Side-chain substitutions in an antibody Fv directed at a response regulator

The target was a response regulator from Verrucomicrobiota, possibly a single domain of the full protein.

Target sequence: MALQAGFVWDARVNHLPVIAILDDEPKLRKALRRLLVAHGFAVVTFEHGDDLILALSAQPLDCLLLDLHMESTNGFDVLEAIAARGITTPVVVITGHGEPDIASRVMAMGASSYLNKPVDESSLLAAIGEAIGTRSSSWKPPL

Starting Fv: VH: QVQLVQSGAEVKKPGSSVKVSCKASGYDIDDYSMHWVRQAPGQGLEWMGWINVEDDITQYNEKFKGRVTITADKSTSTAYMELSSLRSEDTAVYYCARMSSRNSYWGQGTTVTVSS VL: DIQMTQSPSSLSASVGDRVTITCKASQNITTFLAWYQQKPGKAPKSLISSTSRLQSGVPSRFSGSGSGTDFTLTISSLQPEDFATYFCQQGSIGPGTFGQGTKVEIK

The target site ran from helical K30 and R33, across a strand bearing V44 and T45, to an acidic patch (E47, D50, D51) and a helix carrying D77, A81 and R85. All structures and binding outcomes were computed predictions, and none was measured. Each trial modified the current lead, initially the starting Fv, and was compared with it. Numbering is sequential along each chain.

The first trial combined heavy-chain S33→K and N52→A, which greatly weakened the predicted interaction. S33 in CDR-H1 had hydrogen-bonded to target E47, and N52 in CDR-H2 to target T45. Alanine cannot form such side-chain bonds and lysine may have been too long, but no reliable complex emerged to test either explanation.

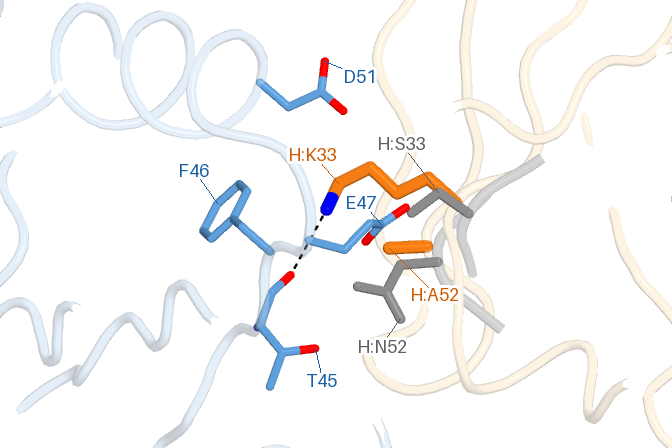
Heavy-chain S33→K and N52→A near target T45, E47 and D51, with old side chains gray, new ones orange and target residues blue. Throughout, dashed lines are the polar contacts of just the one model drawn; the discussion ignores those that don't recur across predictions.

With heavy-chain Q59→L and light-chain T30→L, the second trial offered the target a tighter predicted partner. Position 59 in CDR-H2 exchanged target F7 for A5, L54 and A55, a nonpolar patch that plausibly suited leucine. Position 30 in CDR-L1 gave up a hydrogen bond to target R85 and lay against E80 and A81. Both substitutions entered the current lead.

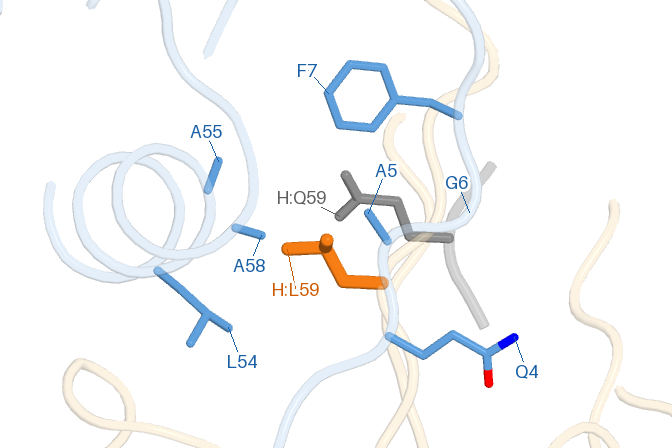
Heavy-chain Q59→L near target A5, F7, L54 and A55.

In the third trial, heavy-chain S33→T and L59→Q loosened the modelled grip sharply. Threonine kept the backbone hydrogen bond to target E47 but lost the side-chain one. Glutamine retained only target L54 from the nonpolar patch, and heavy-chain W47 lost its packing on L3 and L54. Either substitution could have been responsible.

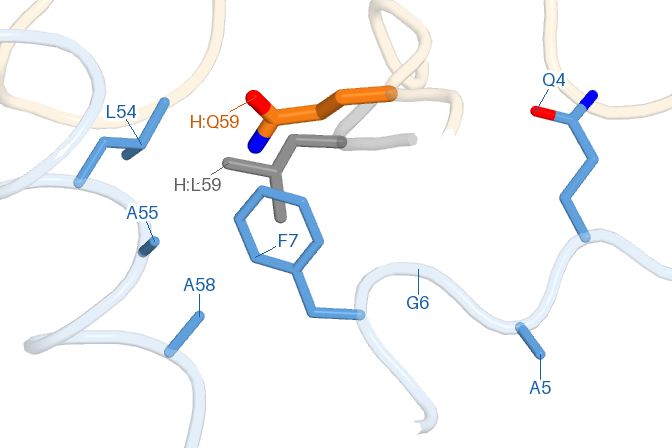
Heavy-chain L59→Q near target A5, L54 and A55.

The fourth trial, light-chain S50→K and R53→K, weakened the predicted interaction considerably. K50 traded a hydrogen bond to target N74 for a salt bridge with D50 and packing on T73, while position 53 still only grazed the loop around target E71. These contacts did not readily explain the loss.

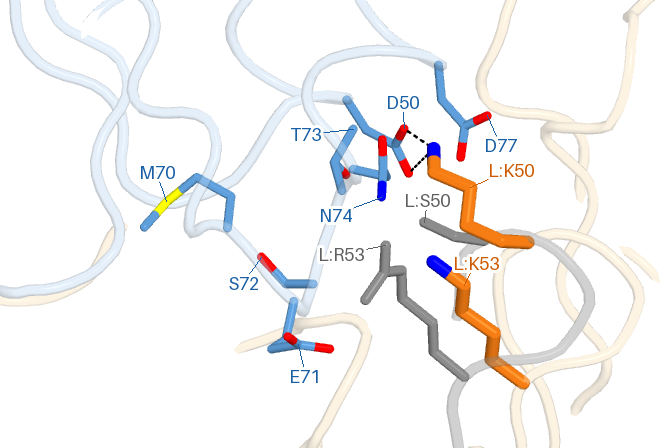
Light-chain S50→K and R53→K near target D50, E71, T73 and N74.

Heavy-chain S33→D and E54→S, in the fifth trial, made the Fv a much looser predicted partner. No dependable pose was found. E54 in CDR-H2 had formed salt bridges with target K30 and R33, which serine cannot make. Aspartate at 33 would have faced target E47 and D51, suggesting charge repulsion.

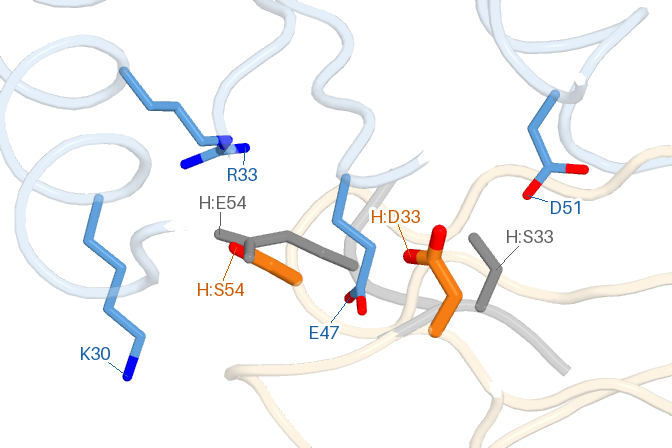
Heavy-chain S33→D and E54→S near target K30, R33, E47 and D51.

The sixth trial paired heavy-chain L59→Q with light-chain R53→N, and the computed grip slackened markedly. N53 gained a hydrogen bond to the backbone of target E71, but Q59 touched L3 and L54 while losing A5 and A55. A second setback involving this reversion pointed to a preference for leucine, although it was never tested alone.

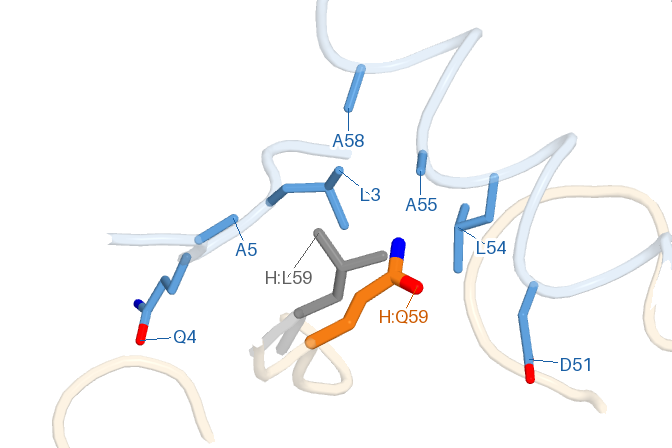
Heavy-chain L59→Q near target L3, A5, L54 and A55.

In the seventh trial, light-chain L30→I and F32→L substantially weakened predicted binding. Isoleucine kept target E80 but lost A81. F32 in CDR-L1 had rested against target D50, D77, V78 and A81, a surface that leucine scarcely reached, probably because it lacks the ring's broad face.

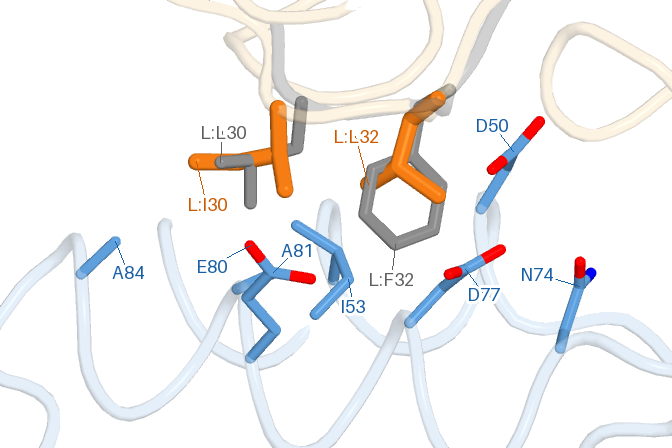
Light-chain L30→I and F32→L near target D50, D77, E80 and A81.

Given heavy-chain N52→W and light-chain F32→Q in the eighth trial, the target was expected to find the Fv a far looser partner. The complex could not be modelled with confidence. Tryptophan may have crowded the strand where N52 bonded to the backbone of target T45, and glutamine was unlikely to reproduce the aromatic packing of F32.

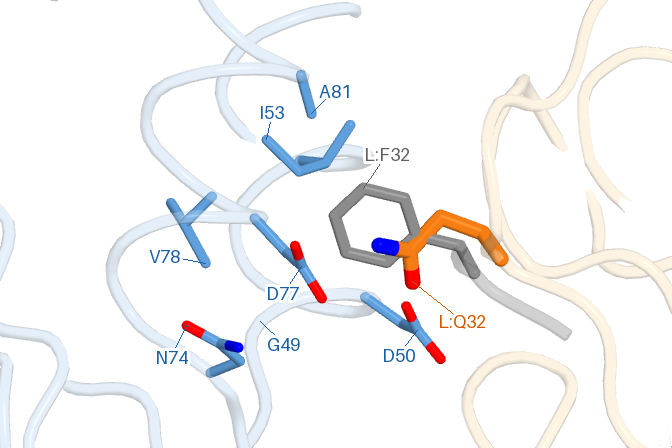
Light-chain F32→Q near target D50, D77, V78 and A81.

The ninth trial introduced light-chain G94→L and P95→G in CDR-L3, and the modelled hold loosened greatly. P95 had packed against target A2 and L3, whereas both new residues merely brushed L54. Moving glycine and removing proline may have altered the loop's shape.

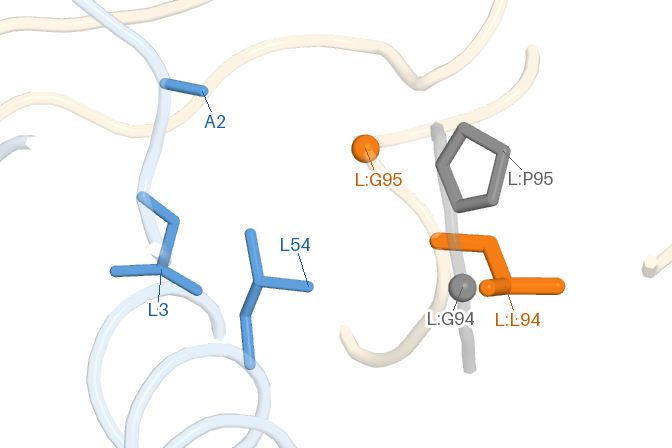
Light-chain G94→L and P95→G near target A2, L3 and L54.

The tenth trial, heavy-chain D55→W with light-chain F32→N, severely weakened the predicted interaction. No credible pose remained. D55 in CDR-H2 had formed a salt bridge with target R33, packed on V44 and hydrogen-bonded to T45. Tryptophan removed that charge, while asparagine again deprived position 32 of its ring.

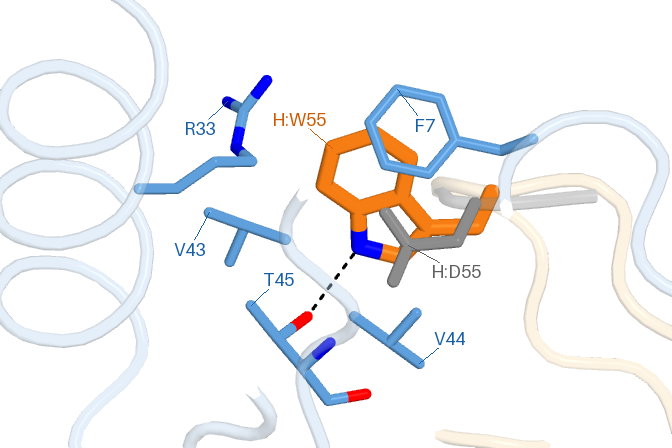
Heavy-chain D55→W near target R33, V44 and T45.

Heavy-chain S33→Y and I57→L, in the eleventh trial, yielded a much looser computed partner. Tyrosine lost the side-chain bond to target E47 but bonded to the T45 backbone and packed on F46, E47 and D51. Leucine kept target F7 and lost V44. Heavy-chain H35 also lost its bond to target D51, so the bulky ring may have displaced neighbouring contacts.

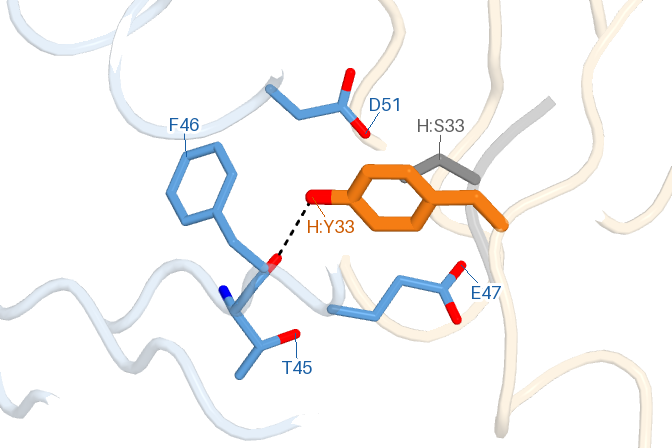
Heavy-chain S33→Y near target T45, F46, E47 and D51.

In the twelfth trial, heavy-chain N52→T and light-chain P95→M loosened the predicted grip drastically. The binding pose was uncertain. Threonine may have been too short to reach the backbone of target T45, and methionine lacked the rigidity of the proline that had lain against target A2 and L3.

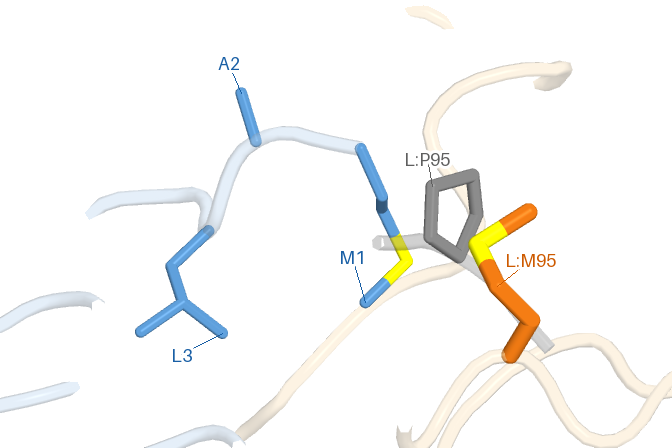
Light-chain P95→M near target M1, A2 and L3.

The thirteenth trial combined heavy-chain S33→N and E54→Q, strengthening the predicted interaction. Asparagine left target E47 to pack and hydrogen-bond with D51, so a small neutral amide apparently suited this acidic patch. Glutamine surrendered the salt bridges but still packed on target R33, and heavy-chain D28 paired with target K30. Both substitutions joined the current lead, their separate contributions unknown.

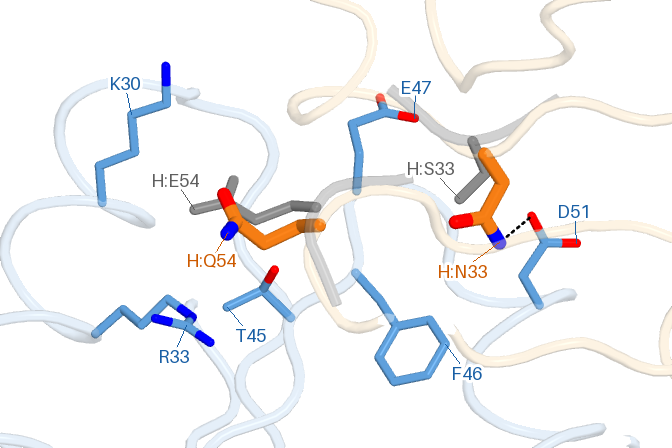
Heavy-chain S33→N and E54→Q near target K30, R33, E47 and D51.

With light-chain T31→S and G91→R in the fourteenth trial, the target had an essentially unchanged predicted partner. Serine preserved the hydroxyl bond to target D77. Arginine formed salt bridges with target D50 and D51 where glycine had made little contact, but the cost of desolvating these charges may have offset the benefit. Neither substitution was retained.

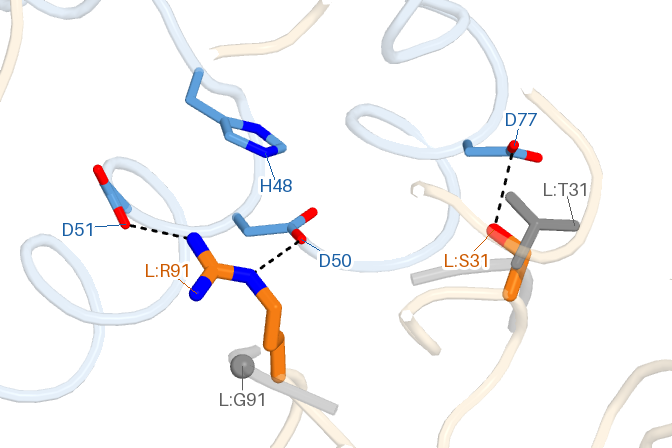
Light-chain T31→S and G91→R near target D50, D51 and D77.

In the fifteenth trial, heavy-chain D55→W and light-chain G91→Q loosened the modelled grip. Tryptophan packed on target W9 and A42 to V44 and bonded to the V43 backbone, but lost the links to R33 and T45. Glutamine packed on target D50 and L54 and bonded to D51. The added contacts left the decline unexplained.

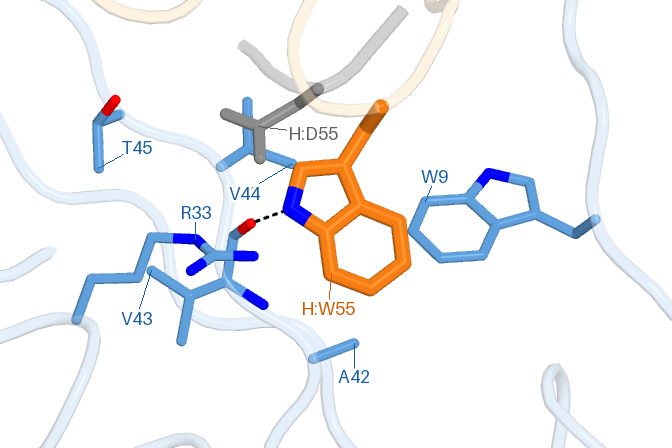
Heavy-chain D55→W near target W9, R33, V43, V44 and T45.

The sixteenth trial, heavy-chain D55→N with light-chain T31→S, strengthened predicted binding. N55 packed on target F7 and V44 and bonded to the V43 backbone, which an amide, unlike aspartate, can do as a donor. Heavy-chain Q54 took over hydrogen bonding to target R33 and T45, while S31 only grazed target D77. This rearrangement suggested that asparagine mattered more, though it was not isolated. Both substitutions were kept.

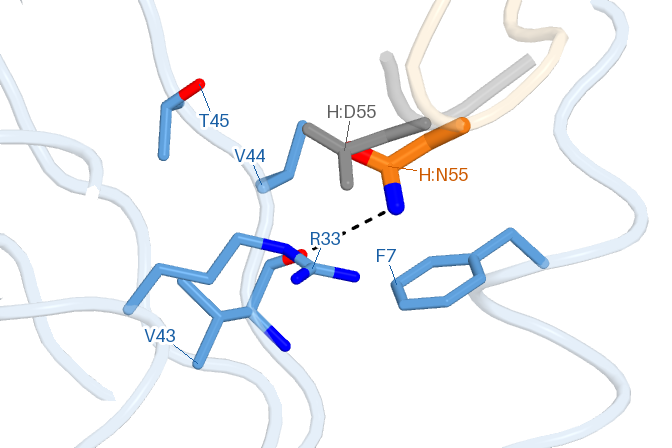
Heavy-chain D55→N near target F7, R33, V43, V44 and T45.

This variant was the best overall, with a confidently modelled interface and far stronger predicted binding than the starting Fv. It carried heavy-chain S33→N, E54→Q, D55→N and Q59→L, and light-chain T30→L and T31→S.

Final Fv: VH: QVQLVQSGAEVKKPGSSVKVSCKASGYDIDDYNMHWVRQAPGQGLEWMGWINVQNDITLYNEKFKGRVTITADKSTSTAYMELSSLRSEDTAVYYCARMSSRNSYWGQGTTVTVSS VL: DIQMTQSPSSLSASVGDRVTITCKASQNILSFLAWYQQKPGKAPKSLISSTSRLQSGVPSRFSGSGSGTDFTLTISSLQPEDFATYFCQQGSIGPGTFGQGTKVEIK

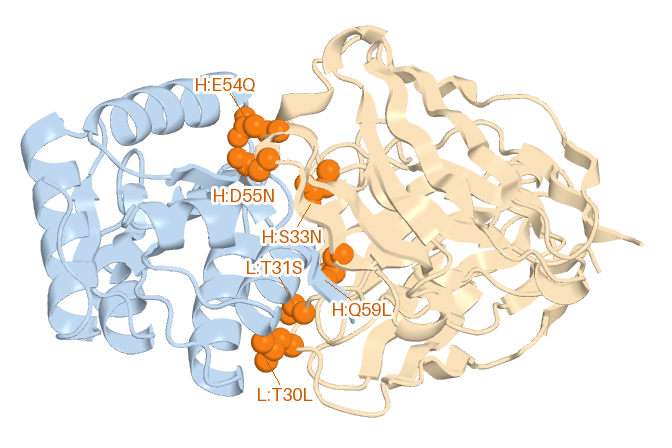
The final complex, with the target pale blue, the Fv pale orange and side chains differing from the start as orange spheres.

Although paired substitutions limited attribution, the predictions favored neutral amides at heavy-chain 33, facing target D51, and at 52, 54 and 55, along target R33 and V43 to T45. They favored leucine at heavy-chain 59 near target L54 and at light-chain 30 near A81, together with light-chain F32 against the D77 helix and P95 beside the target's N-terminus. Heavy-chain D28 and D31 continued to pair with target K30.

The predictions argued against charged, branched or bulky residues at heavy-chain 33, tryptophan at 55, and replacement of heavy-chain N52 or light-chain F32 or P95. Variants that added salt bridges to target D50 brought no computed gain, suggesting that well-placed hydrogen bonds and close nonpolar packing served this site better than extra charge.